# Recognizing an aromatic surface with a charged rim

Exposed aromatic rings offer a binder something to pack against, but when charged side chains surround them, covering the rings also means finding partners for those charges or leaving them in water. A site on a cold-shock domain (CSD) protein from Phytoplasma posed this problem for an 88-residue minibinder. All structures and effects here came from a structure prediction model, and real binding may differ.

Target sequence: MSNNTKSISAFEGIVKWNAIDKGYGFIKSVKPMGEVLFNQIAEEFSIDETEIEQFINEREKLEDDLFFHCNSIVVGNEEAALSHYQEIKYKVLKENDRVRFFIKLVKGREQACYIKKED

Starting binder sequence: SMTARELLAEAMKEVAAEQGYDAEVDVVMNKKGSVYLMLLVDGDFLGASFELADTEGEFSEEEKERLLRENYDKVAERLREEVLELLQ

The target's strands displayed W17, Y24, F26, F67 and H69, bordered by K16, K22, D65, K107 and R109. The binder faced them with three strands and the end of its second helix. Each step made swaps in the reference, the best binder up to that point.

## 1. G57D/E85S

Binder G57 lay in a loop with no lasting target contact, while E85, on helix 2, formed a salt bridge with target R109. The pair of swaps was predicted to be beneficial and gave the new reference. S85 hydrogen-bonded to R109, and D57 stayed off the interface. A small hydroxyl side chain may have suited the arginine, although neither swap was tested alone.

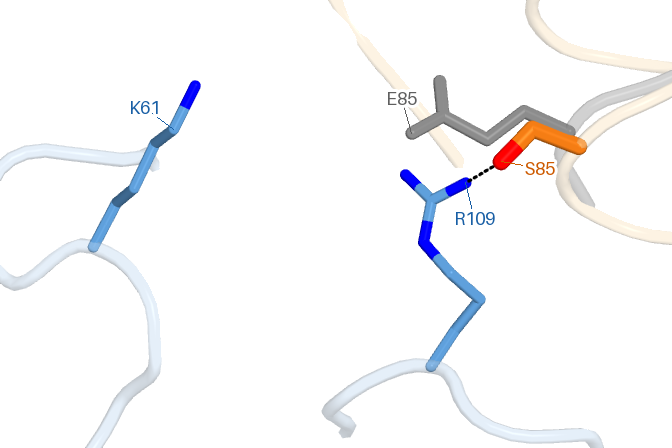
E85S near target K61 and R109, with the old side chain gray, the new one orange and target residues blue. Each close-up shows one of several predicted models, with close polar atoms joined by dashes; the discussion ignores those that don't recur across predictions.

## 2. D42P/D44N/F45I

Binder loop residue D42 now only grazed target K107. On strand 3, D44 lay against target V106 and paired with K107, while F45 covered target F67 and H69 and made a backbone hydrogen bond to Q111. By the model, the variant was far less likely to bind, and it was dropped. It had no reliable placement, perhaps because a salt bridge and an aromatic ring went at once.

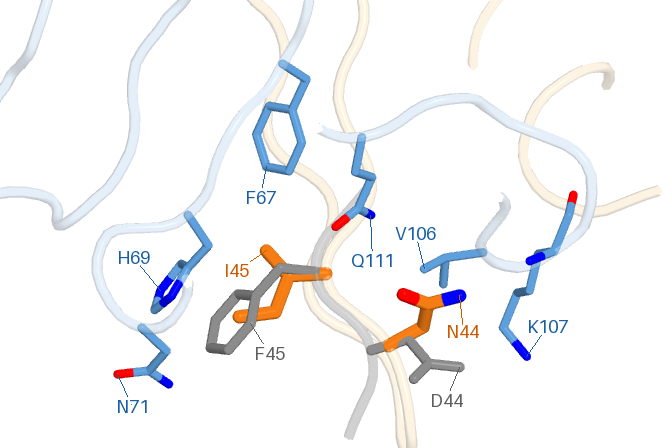
F45I and D44N overlaid on the reference pose, with target F67, H69, N71, V106, K107 and Q111.

## 3. D26A/E82S

On binder strand 1, D26 rested against target K22 and Y24, forming a salt bridge with the first and a hydrogen bond with the second. E82, on helix 2, paired with target R109. Removing both acids was predicted to be strongly deleterious, so the reference stood. The pose became uncertain, plausibly because two positive target residues had lost acidic partners.

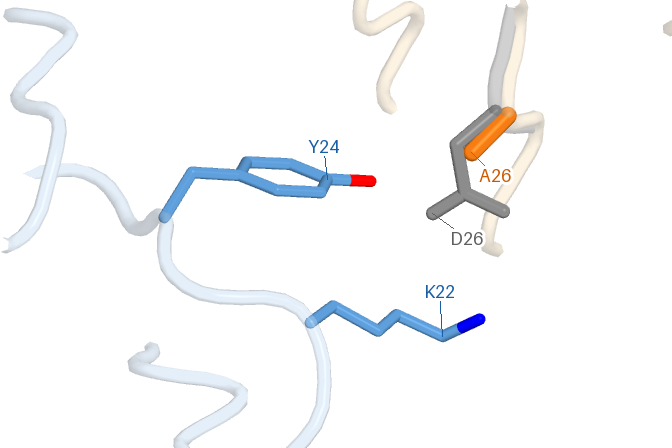
D26A overlaid on the reference pose, with target K22 and Y24.

## 4. N30D

Binder N30, on strand 1, made only glancing contact with target W17. This swap left the design much less likely to bind, by the model, and was not kept. D30 formed a salt bridge with target K16, while binder E51 lost its own bridge to K16 and its proximity to target D65. The new pairing may have pulled this edge into a poorer arrangement.

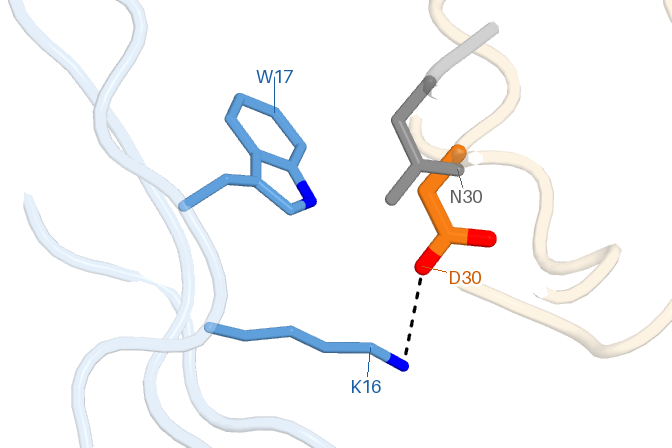
N30D beside target K16 and W17.

## 5. L37F/E51W

Binder L37, on strand 2, brushed target F26. E51, on strand 3, paired with target K16 while lying near the like charge of D65. The predicted effect was severely deleterious, and the variant was discarded. No dependable complex emerged. Tryptophan may have fitted the charged edge badly, or phenylalanine may have disturbed the binder's own packing.

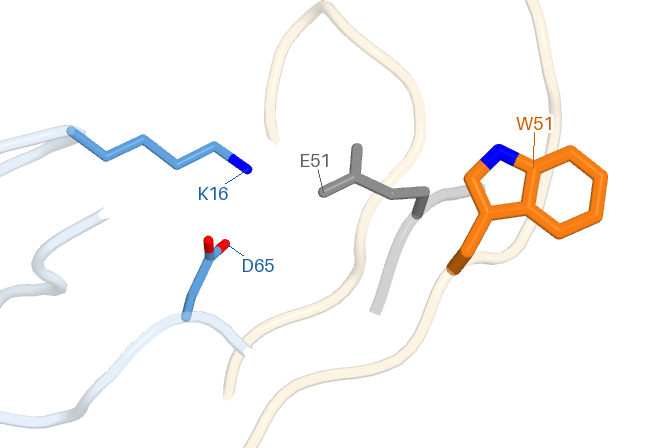
E51W beside target K16 and D65.

## 6. V28A/M38A/A76V

Binder V28, on strand 1, touched target W17 and K22, and M38, on strand 2, touched target Y24 and F67. A76, on helix 2, had no persistent target contact. The model rated this variant more likely to bind, and it became the reference.

A28 retained W17, A38 retained Y24, and V76 remained outside the interface. Shorter side chains may have let the sheet settle more comfortably over the target's rings despite the lost contacts. An effect of V76 within the binder was also possible.

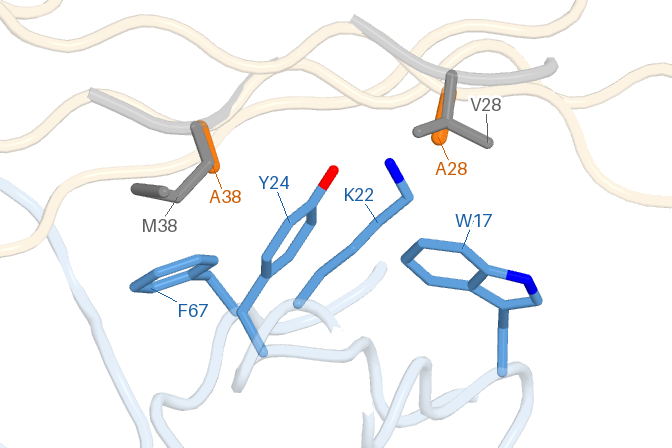
V28A and M38A with target W17, K22, Y24 and F67.

## 7. F45Q/L46V/G47I

Along binder strand 3, F45 met target F67, H69 and Q111, L46 leaned on V106 and K107, and G47 skimmed F26 and F67. Predicted binding became far less likely, and the reference was retained. The model could not place the variant reliably. Loss of the ring, a shorter side chain at 46 and crowding where glycine had been were all plausible causes.

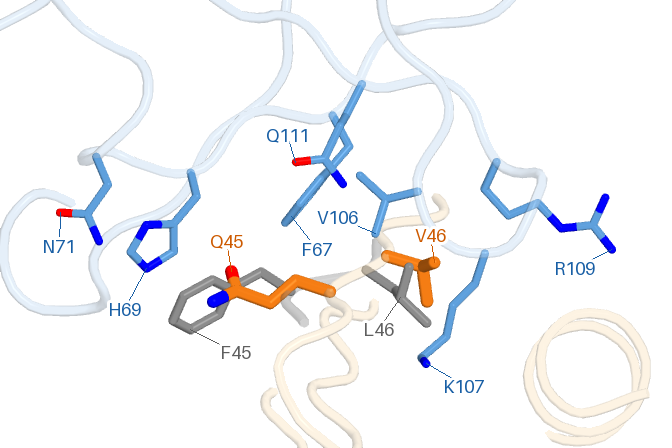
F45Q and L46V overlaid on the reference pose, with target F67, H69, V106, K107 and their neighbours.

## 8. F45W/S49N

Binder F45 lay against target F67 and H69, and S49, further along strand 3, against target F26. Together the swaps were predicted to be neutral and were not adopted. W45 preserved the packing and the backbone bond to target Q111, adding a hydrogen bond to H69. N49 kept F26 and hydrogen-bonded to target D65. The new bonds may only have repaid the cost of taking polar groups out of water.

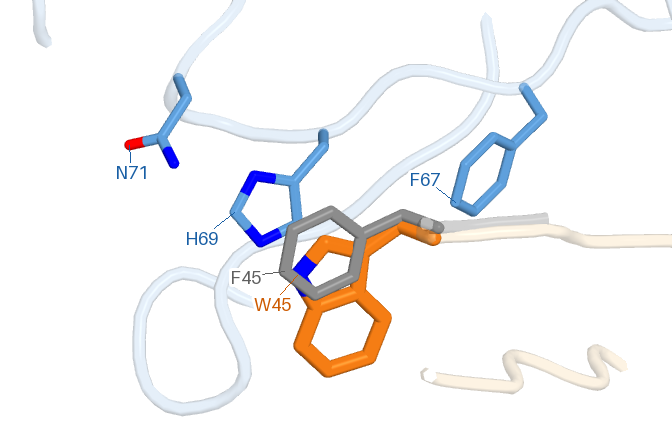
F45W with target F67, H69 and N71.

## 9. L46F/S85A

Binder L46 contacted target V106 and K107, and S85 held target R109 through backbone and side-chain hydrogen bonds. This variant was less likely to bind, by the model, and was set aside. F46 kept the old contacts and also reached R109, but A85 retained only the backbone bond, and binder D44 no longer packed against K107. The larger ring apparently did not compensate for the missing hydroxyl, and may itself have shifted the lysine.

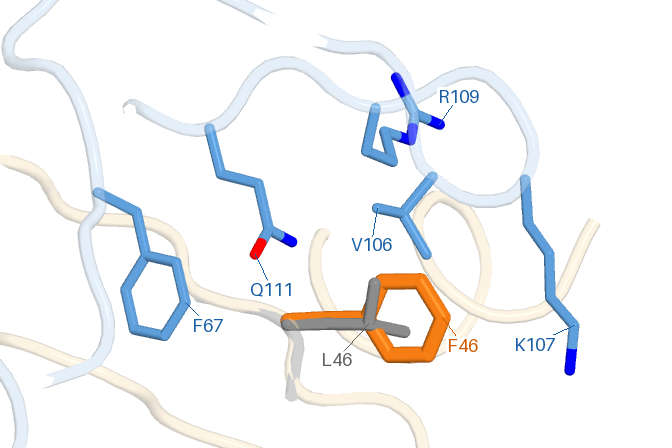
L46F among target F67, V106, K107, R109 and Q111.

## 10. Y36W/L46F/G47Y

On binder strand 2, Y36 spanned target W17 and F26. L46 adjoined target V106 and K107, and G47 lightly touched F26 and F67. Enlarging all three was predicted to be highly deleterious, leaving the reference unchanged. No convincing pose was found. The added bulk probably kept the surfaces apart, though no single swap could be blamed.

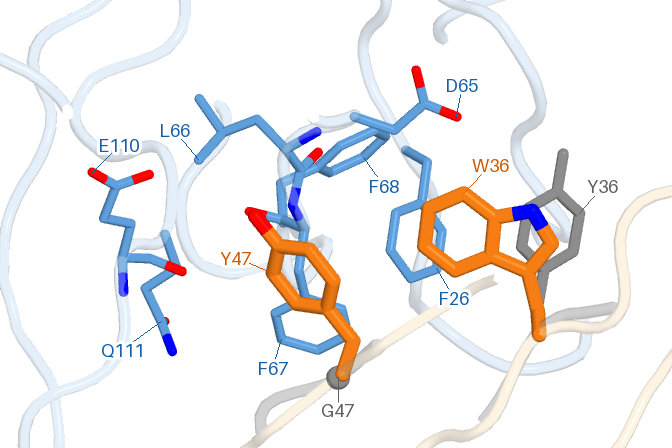
Y36W and G47Y overlaid on the reference pose, with target residues including F26, D65, F67 and Q111.

## 11. S34T/E51N/S85E

Binder S34, on strand 2, hydrogen-bonded to target K16, which also paired with binder E51. S85 was bonded to target R109. The model judged binding less likely after these swaps, and none was carried forward. T34 and N51 scarcely reached K16, and E85 kept only the backbone bond to R109. Weaker polar contacts at both target residues offered a likely explanation.

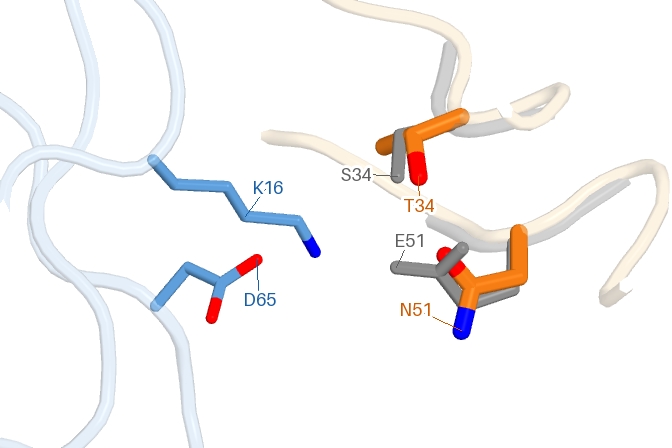
E51N and S34T beside target K16 and D65.

## 12. A28Y/E51L

Binder A28 sat against target W17, while E51 bridged to target K16 near D65. A large deleterious effect was predicted, and the variant was rejected. Its position on the target was unresolved. Tyrosine may have been too large beside W17, and leucine could offer the lysine no countercharge.

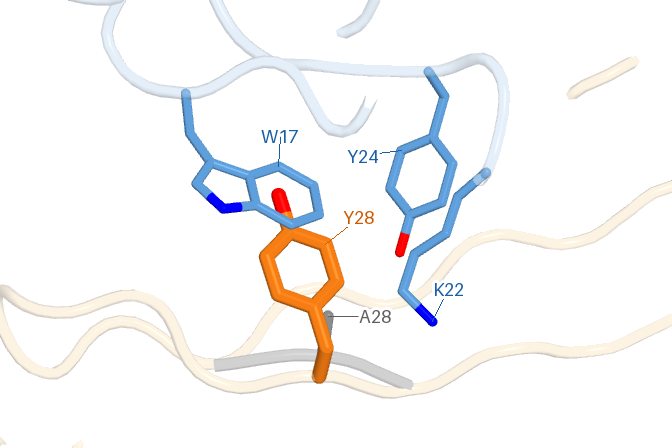
A28Y overlaid on the reference pose, with target W17, K22 and Y24.

## 13. N30D

The swap from step 4 recurred in a reference now carrying V28A/M38A/A76V, where binder N30 packed against target W17. Here it was predicted to be beneficial, and the variant became the reference.

D30 stayed on W17 without bridging to target K16. Binder E51 again lost both its bridge to K16 and its proximity to target D65, so that change alone could not explain the opposite outcomes. The nearby, smaller A28 may have let the aspartate sit differently.

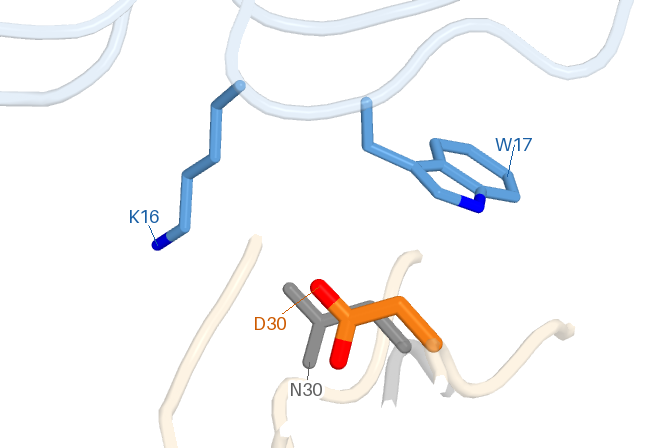
N30D with target K16 and W17.

## 14. A28L/V41L

Binder A28 touched target W17, and V41, on strand 2, just reached target K107. With both leucines, the design was far less likely to bind, by the model, and was not retained.

L28 still contacted W17, but the surroundings rearranged. Binder D30 bridged to target K16, and binder Y36 hydrogen-bonded to K16 and D65. Binder S34 lost its bond to K16, and S85 its backbone bond to target R109. Bulk at 28 may have shifted the binder, recreating the D30 pairing of step 4.

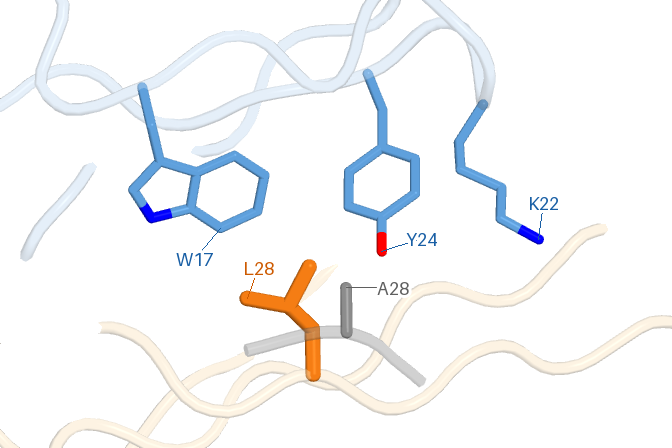
A28L with target W17, K22 and Y24.

## 15. D26Y/A48I

Binder D26 engaged target K22 and Y24, while A48, on strand 3, made marginal contact with target F26. The swaps were predicted to be strongly deleterious and were dropped. As in step 3, no trustworthy pose remained. Both results pointed to a need for the carboxylate at 26, although each involved a second swap.

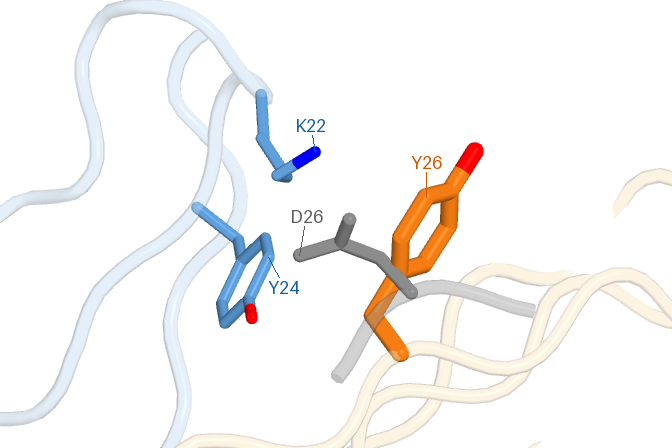
D26Y beside target K22 and Y24.

## 16. S34Q/D42Y

Binder S34 hydrogen-bonded to target K16, and loop residue D42 lay at the fringe of target K107. By the model, binding became much less likely, so the reference held. Without a reliable pose, contacts could not explain the result. Glutamine may have been too long to replace the serine's bond, and tyrosine removed an acid near a lysine.

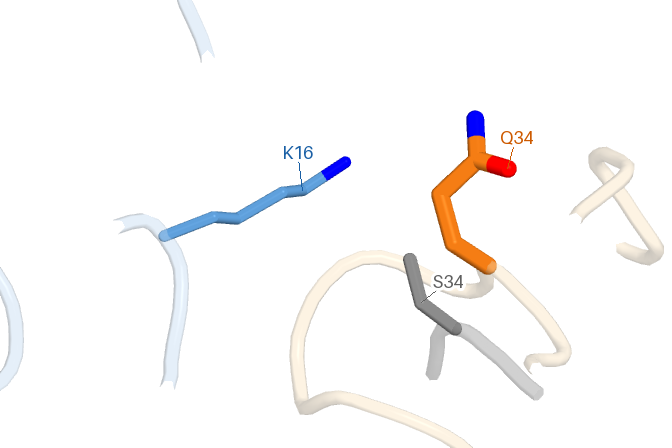
S34Q beside target K16.

## What this target wants from a binder

The best design came from step 13 and carried V28A/N30D/M38A/G57D/A76V/E85S. By the model, it was far more likely to bind than the start, and its interface was predicted with confidence.

Final binder sequence: SMTARELLAEAMKEVAAEQGYDAEVDVAMDKKGSVYLALLVDGDFLGASFELADTEDEFSEEEKERLLRENYDKVVERLREEVLSLLQ

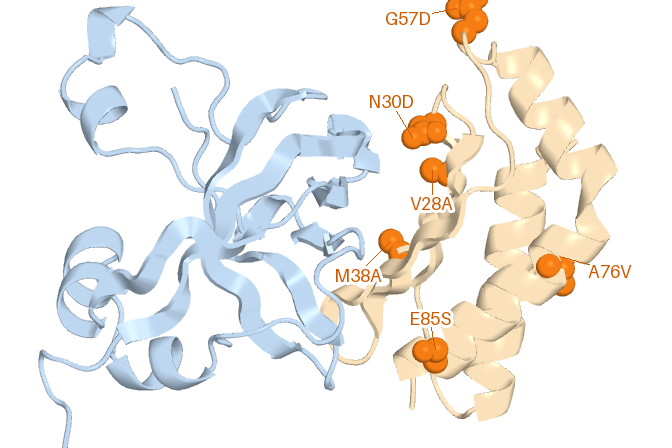
The final complex, with the target pale blue, the binder pale orange and side chains that differ from the start as orange spheres.

Over the target's rings, the predictions favored a mixture of aromatic and small side chains. Binder Y36 covered target W17 and F26, and binder F45 covered F67 and H69, with tryptophan tolerated at 45 alongside S49N. The best design placed alanines at 28 and 38 against target W17 and Y24, and kept G47 and S49 small near target F26.

At the rim, the favored partners were mostly short and polar: binder D26 for target K22 and Y24, D44 for K107, S34 for K16, and S85 for R109. Binder L46 added nonpolar packing against target V106 and K107, as L86 did against R109. Aspartate at 30 helped only in the background where it lay on W17 without pairing with K16.

The predictions disfavored variants that added bulk at binder positions 28, 47 or 48, removed the ring at 45, or gave up the rim's acids and hydroxyls. Most of those swaps came in groups, so the overall pattern was firmer than the case against any one of them.